A tryptophan on one of the target's helices marks this site, with an arginine just before it and a histidine one turn along. The target is an HTH iclR-type domain-containing protein from Sphingomonas, possibly just one domain of it, and the binder is a nanobody. None of these nanobodies has been made or assayed, so structures and outcomes alike are predictions.

Target sequence: MLPKELFAEPGWDLLLELFVADSNGHRLTARDVSDRANIPPTVLSRWLIHLTEIGFIVGDGDGNLDDLLTLSGKALDSIESVMSKANDLREAVS

Starting nanobody: EVQLVESGGGLVQAGGSLRLSCVASGIIDSTDDMAWYRQPPGNERDWVATIIIPGTVYADSVKGRFTVSRDNAKNTLYLQMNSLEPEDTATYYCWDLVAGIWGQGTLVTVSS

Modelled complex:
Amino acid sequence: MLPKELFAEPGWDLLLELFVADSNGHRLTARDVSDRANIPPTVLSRWLIHLTEIGFIVGDGDGNLDDLLTLSGKALDSIESVMSKANDLREAVS
Amino acid sequence: EVQLVESGGGLVQAGGSLRLSCVASGIIDSTDDMAWYRQPPGNERDWVATIIIPGTVYADSVKGRFTVSRDNAKNTLYLQMNSLEPEDTATYYCWDLVAGIWGQGTLVTVSS
Repeated sequence: MLPKELFAEPGWDLLLELFVADSNGHRLTARDVSDRANIPPTVLSRWLIHLTEIGFIVGDGDGNLDDLLTLSGKALDSIESVMSKANDLREAVS
Repeated sequence: EVQLVESGGGLVQAGGSLRLSCVASGIIDSTDDMAWYRQPPGNERDWVATIIIPGTVYADSVKGRFTVSRDNAKNTLYLQMNSLEPEDTATYYCWDLVAGIWGQGTLVTVSS
């Protein structure tokens, strides 16, 4: 098992990859995300299952790495809220 | 060896508060990718909260009453539970999504 520092924040990294792709009119497969974010497939699978359970990802029911991942509206709202707060912190510090 | 240990459970009156701890050790060297679950007596485990840094997402049933925090120096995850209700009675578990490891649980009983 690799140290968590090598994965950074896999849950956030996964969501951010999907968010950025969606903003550019693209959707990614789980395989694309694993490659882009350097997330081992077993860790990614566990996160995808969890995110589906809590309503952040839609349509990840068959486990196919080549199926396209879709962020829910709940996920999009949450990600934008986090990004807005991070930007506010940067402006306050600078 | 046990790598996640929950503690802080007990008996508390409705309206009261408790703080649960989850201490990570071994191959679990951070609390960045953890969730809290609970299992009411005789029922399946229910999701409570998940850390998705830099934030935390909560189940609707606990939002506004429960707060997750962390002490990275102690490699410890906390769940502050306020305004407890009898329906919060459960064994509470922490879960590391990266390692796929569960703690052994700590029992919370809320009496009316």

Numbering runs sequentially along each chain and follows no antibody scheme. Both chains have a Trp47, so its owner is always given. Each step mutates the baseline, the best design up to that point.

## Step 1: D33A

The binder's Asp33, in CDR1, rests against target Trp47. Changing it to alanine is predicted to destabilize the complex. Ala33 still touches that tryptophan, so the contacts offer no clear explanation.

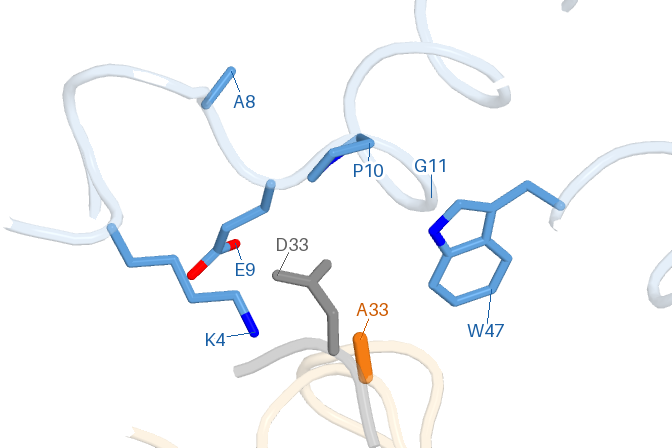
D33A near target Glu9 and Trp47, with the old side chain in gray, the new one in orange and target residues in blue. Each close-up shows one of several predicted models, with close polar atoms joined by dashes; the text counts only contacts that most of the models share.

## Step 2: D33P

The same aspartate beside target Trp47 now becomes proline. This is predicted to be severely damaging, and no reliable binding arrangement emerges. Proline restricts the backbone and has no amide hydrogen, which may distort CDR1.

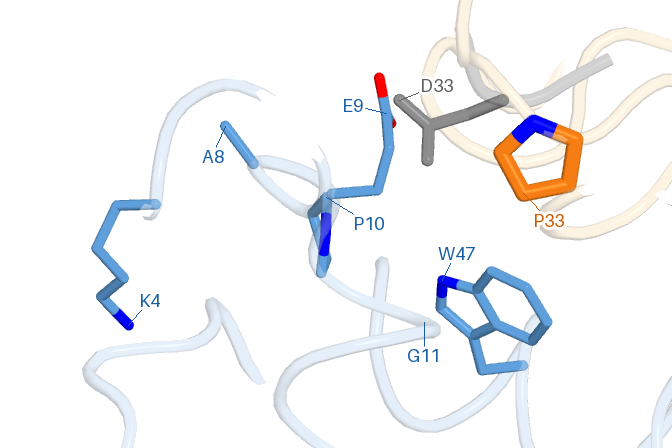
D33P with target Glu9, Pro10 and Trp47.

## Step 3: I28Q

Glutamine replaces Ile28, a CDR1 residue with no lasting hold on the target. The mutation is predicted to be tolerated, with essentially no change, and is not kept. Gln28 also stays clear of the target, which probably explains the indifference, although binder Pro54 picks up a contact with target Trp12.

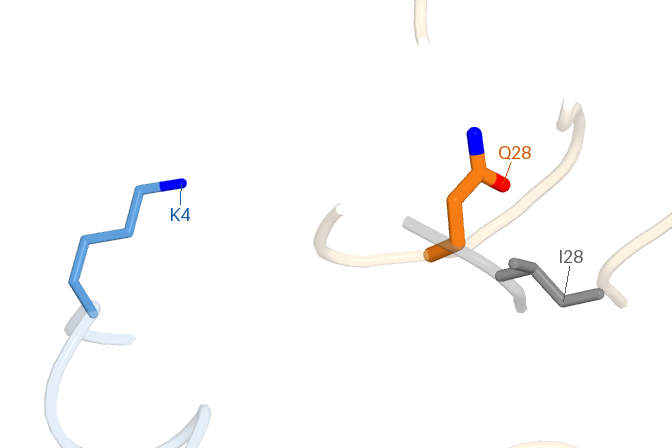
I28Q with target Lys4.

## Step 4: L97E

Leu97 in CDR3 lies against target Trp47 and His50, and its backbone hydrogen-bonds to target Arg46. With glutamate here, the design is far inferior by the score. The model cannot place it with confidence, plausibly because a carboxylate is costly to bury against aromatic rings, even with an arginine nearby.

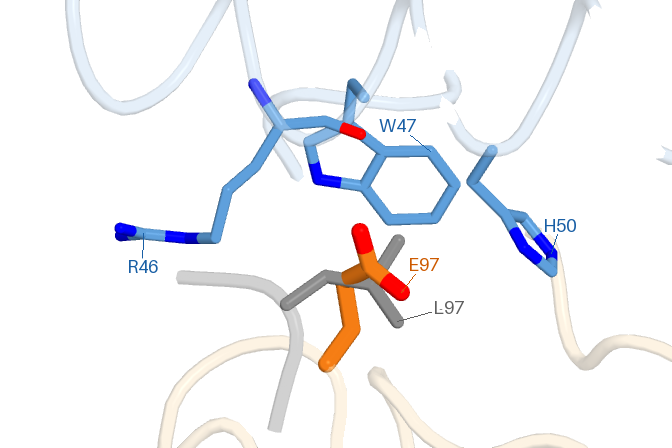
L97E with target Arg46, Trp47 and His50.

## Step 5: D33A and L97I

Alanine again replaces the aspartate touching target Trp47, while isoleucine replaces the leucine that meets target Arg46, Trp47 and His50. The pair is predicted to stabilize the complex and becomes the baseline.

The nanobody shifts. Ala33 stays on target Trp47, and Ile97 packs against all of the leucine's partners, though without the backbone hydrogen bond in this model. Binder Pro54 also reaches target Trp12. Since D33A alone was unfavorable, the benefit probably depends on the isoleucine's shape or on the combination, but L97I is never tried alone.

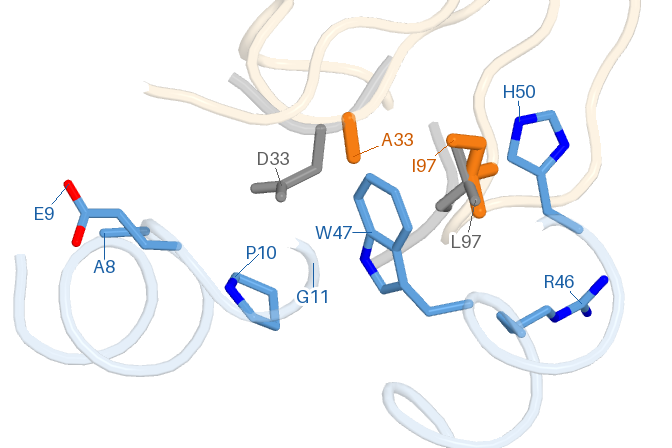
L97I and D33A with target Glu9, Arg46, Trp47 and His50.

## Step 6: D32V and T50Y

Asp32 in CDR1, which has no persistent contact in this baseline, becomes valine. Thr50 in CDR2, which packs against target Trp47 and His50 and hydrogen-bonds to the histidine, becomes tyrosine. Together they are predicted to be highly damaging, leaving no trustworthy model of the complex. Tyrosine may be too large for the threonine's space, but the two effects cannot be separated.

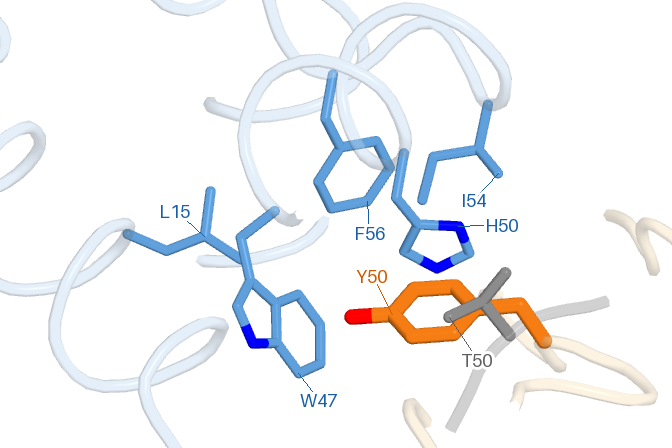
T50Y with target Trp47, His50 and Ile54.

## Step 7: D32Y

This time Asp32, still without a regular partner, changes alone to tyrosine. The result is inferior by the score. Tyr32 does reach target Glu9, but laying a ring against a charged loop residue may bring little reward.

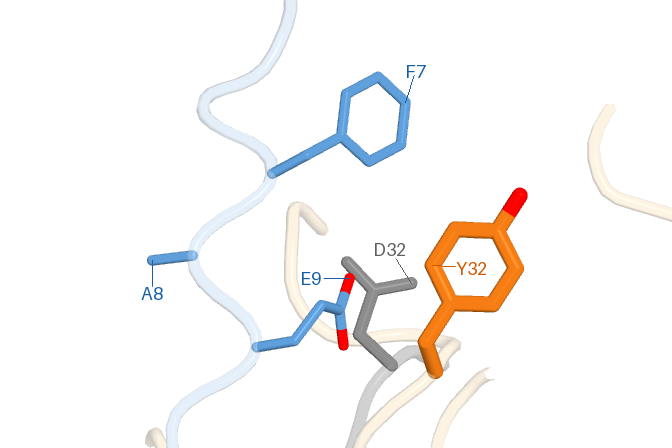
D32Y with target Phe7, Ala8 and Glu9.

## Step 8: V57Y

Val57 in CDR2 leans on target Phe56. Tyrosine in its place is predicted to destabilize the complex. It keeps that contact and extends to target Ser78, but binder Thr50 comes away from target Trp47. The larger side chain may disturb the fit nearer the center.

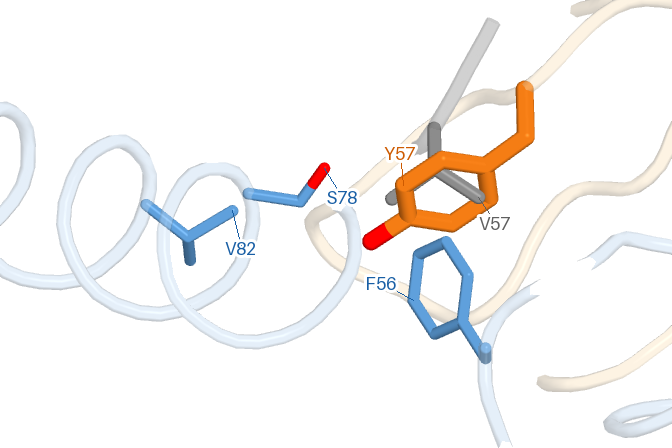
V57Y with target Phe56, Ser78 and Val82.

## Step 9: P54V

Pro54 in CDR2 touches target Trp12 and Val82. Its mutation to valine is predicted to be advantageous, and the baseline takes it on.

The nanobody settles differently, with Val54 nestled among target Trp12, Leu15, Phe56, Ser78 and Val82. Binder Ile53 gains a backbone hydrogen bond to target Glu9 and packing on Trp12, and the binder's Trp47 meets target Glu53. In exchange, binder Ile52 leaves target Trp12 and Leu15, and binder Thr50 leaves target Trp47. Valine probably fills this largely hydrophobic hollow better, and removing proline may let the loop adjust.

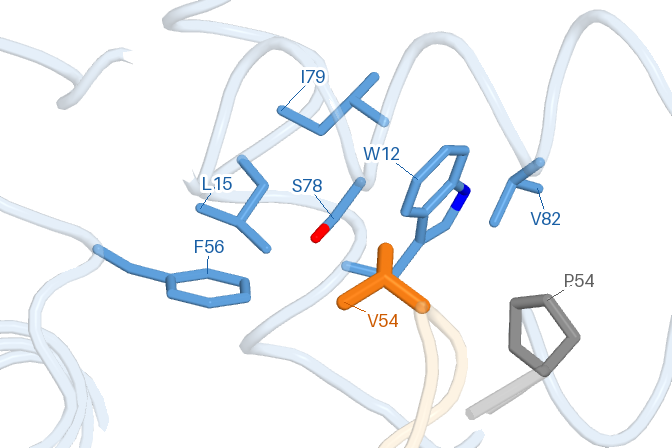
P54V with target Trp12, Leu15, Phe56 and Val82, the old binder overlaid on the new pose.

## Step 10: I52L

Ile52 in CDR2, which sits against target Trp47, becomes its isomer leucine. By the score, this design is inferior to the baseline. Leu52 keeps the tryptophan contact and adds target Phe56, so lost packing is not the evident cause. The loop may prefer isoleucine's branching close to the backbone.

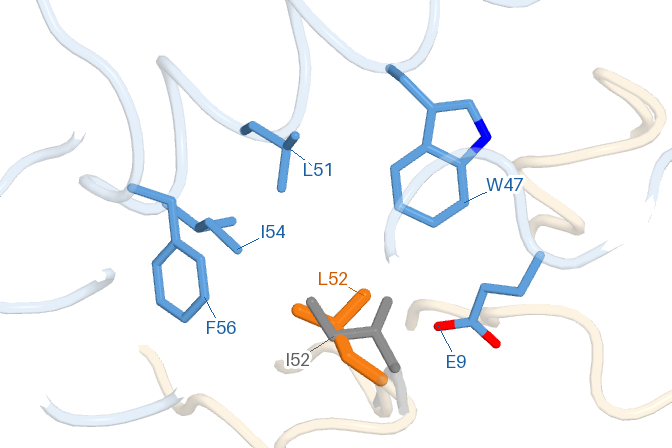
I52L with target Trp47 and Phe56.

## Step 11: A35L and V57L

Leucine replaces both Ala35 in CDR1, which only grazes target His50, and Val57, which rests on target Phe56. The double mutation is predicted to destabilize the complex greatly.

Leu35 presses on the histidine, Leu57 stays on the phenylalanine, and the nanobody moves. Its own Trp47 trades target Glu53 for His50, and its Ile97 gains target Arg46. Binder Thr50 stops packing on target His50, and binder Ile53 loses target Trp12. Extra bulk may push the binder out of register, though neither leucine can be singled out.

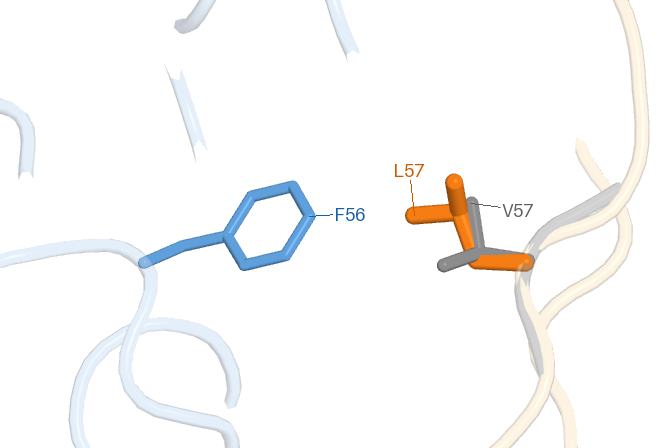
V57L with target Phe56, the old binder overlaid on the new pose.

## Step 12: V98N

Val98 in CDR3 contacts target Pro10 and Trp47, with a backbone hydrogen bond to Arg46. Asparagine is predicted to be tolerated without real gain, so valine stays. Asn98 preserves those interactions and hydrogen-bonds to target Glu9 and Trp47, while binder Ile53 loses its backbone bond to Glu9. The changes may roughly cancel.

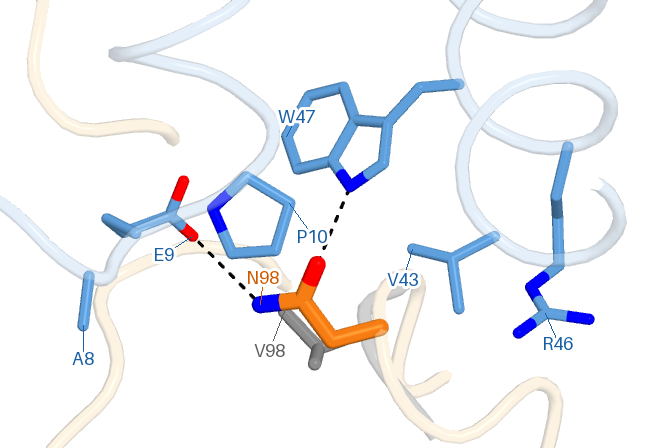
V98N with target Glu9, Pro10, Arg46 and Trp47.

## Step 13: I53V

Ile53 in CDR2 packs against target Glu9 and Trp12, and its backbone hydrogen-bonds to the glutamate. Shortening it to valine is predicted to be very damaging. Val53 touches the same residues but lacks the hydrogen bond. That bond also vanished in step 12 at no net cost, so looser packing may contribute here.

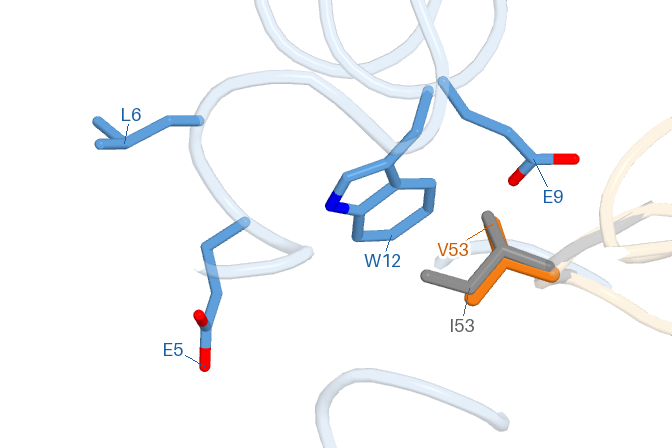
I53V with target Glu9 and Trp12.

## Step 14: T31N

Thr31 in CDR1 makes no consistent contact with the target. Replacing it with asparagine gives a design that is markedly inferior by the score. Asn31 merely brushes target Glu9, which does not account for so large a drop.

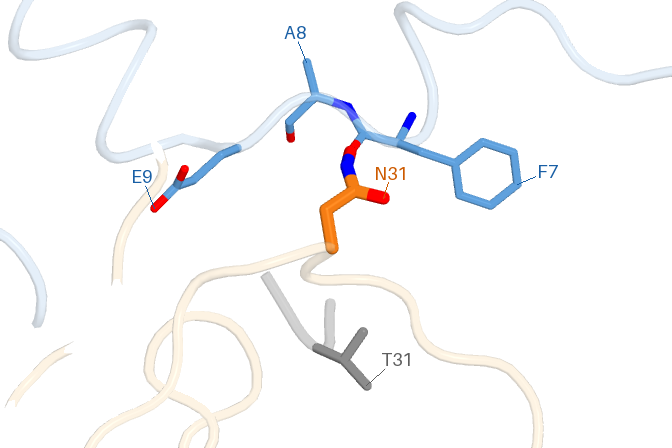
T31N with target Phe7, Ala8 and Glu9, the old binder overlaid on the new pose.

## Step 15: D32E and I52P

Asp32, now just within reach of target Glu9, becomes glutamate, and Ile52, on target Trp47, becomes proline. The combination is predicted to destabilize the complex sharply.

Glu32 finds no steady partner, and Pro52 only skims target Glu5, Phe7 and Ala8. Binder Ile53 abandons target Glu9 and Trp12 for target Trp47. This suggests that proline reshapes CDR2, although the glutamate could share the blame.

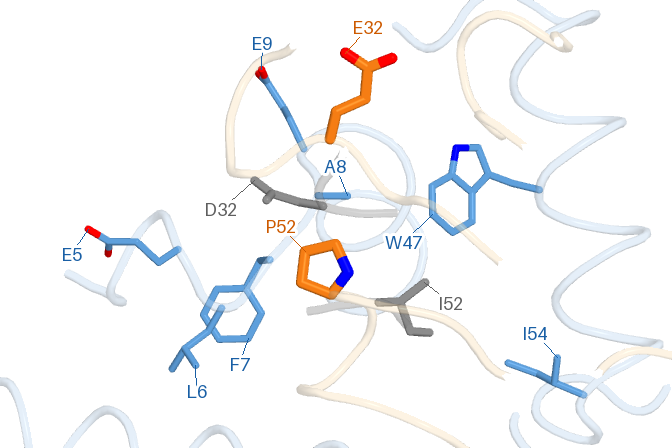
I52P and D32E with target Glu5, Phe7, Ala8, Glu9 and Trp47.

## Step 16: G100D

Gly100 in CDR3 makes only glancing contact with target Arg46. Aspartate here is predicted to stabilize the complex and joins the baseline. Asp100 packs against the arginine and forms a salt bridge with it. The likely benefit is an opposite charge placed where glycine offered no side chain.

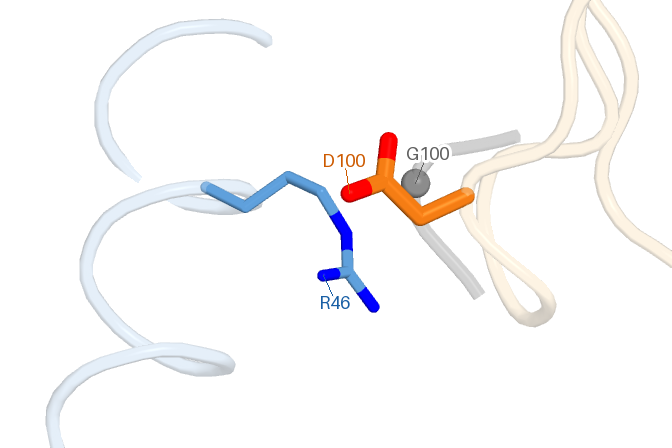
G100D with target Arg46.

## Step 17: V98T

In this baseline, Val98 holds target Arg46 through a backbone hydrogen bond. Threonine, similar in shape but polar, is predicted to be strongly damaging.

Thr98 keeps that bond, and both packs on and hydrogen-bonds to target Glu9. The glutamate loses its packing with binder Ala33 and its bond to binder Ile53, and binder Asp29 comes near the like-charged target Glu5. Binder Ile52 and Ile97 gain target Phe56 and His50, respectively. Asparagine also engaged Glu9 and was tolerated in an earlier baseline, so polarity alone is no explanation. The wider rearrangement may be responsible.

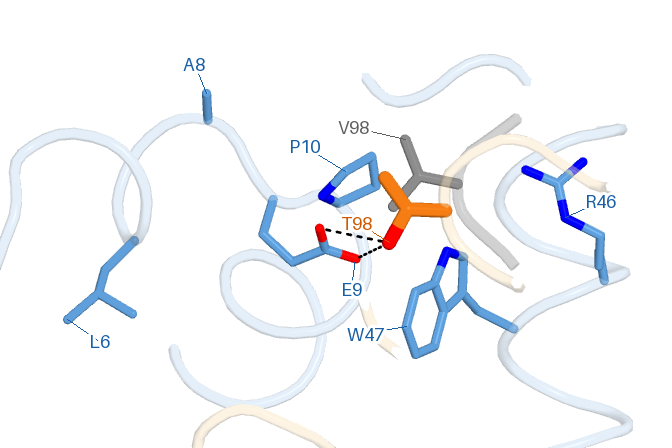
V98T with target Glu9, Pro10, Arg46 and Trp47.

## What the target wants

The best design carries D33A, P54V, L97I and G100D. It is far superior to the start by the score, and its interface is modelled with confidence.

Final nanobody: EVQLVESGGGLVQAGGSLRLSCVASGIIDSTDAMAWYRQPPGNERDWVATIIIVGTVYADSVKGRFTVSRDNAKNTLYLQMNSLEPEDTATYYCWDIVADIWGQGTLVTVSS

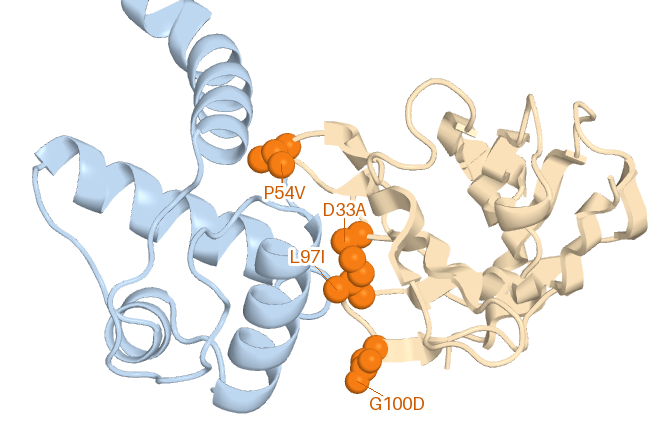
The whole final complex, with the target in pale blue, the binder in pale orange and side chains that differ from the start as orange spheres.

The predictions favor compact nonpolar side chains around target Trp47, supplied by binder Ala33, Ile52 and Ile97, although the alanine succeeds only alongside L97I. Target His50 is held by binder Tyr37, Thr50 and Trp95, and the tyrosine also hydrogen-bonds to target Glu53. In CDR2, the models favor valine at 54 for the hollow by target Trp12 and Leu15, isoleucine at 53 against target Glu9 and Trp12, and valine at 57 on target Phe56. Target Arg46 takes backbone hydrogen bonds from binder Ile97 and Val98 and favors an acidic partner at 100.

The predictions argue against a negative charge at binder position 97, proline at 33, tyrosine at 32 or 57, and probably proline at 52 or bulk near target His50. Even the conservative I52L, I53V and V98T fare badly, as does T31N at the edge of the site. Added contacts alone are a poor guide, and the favored side chains are those that fit their place in both shape and charge.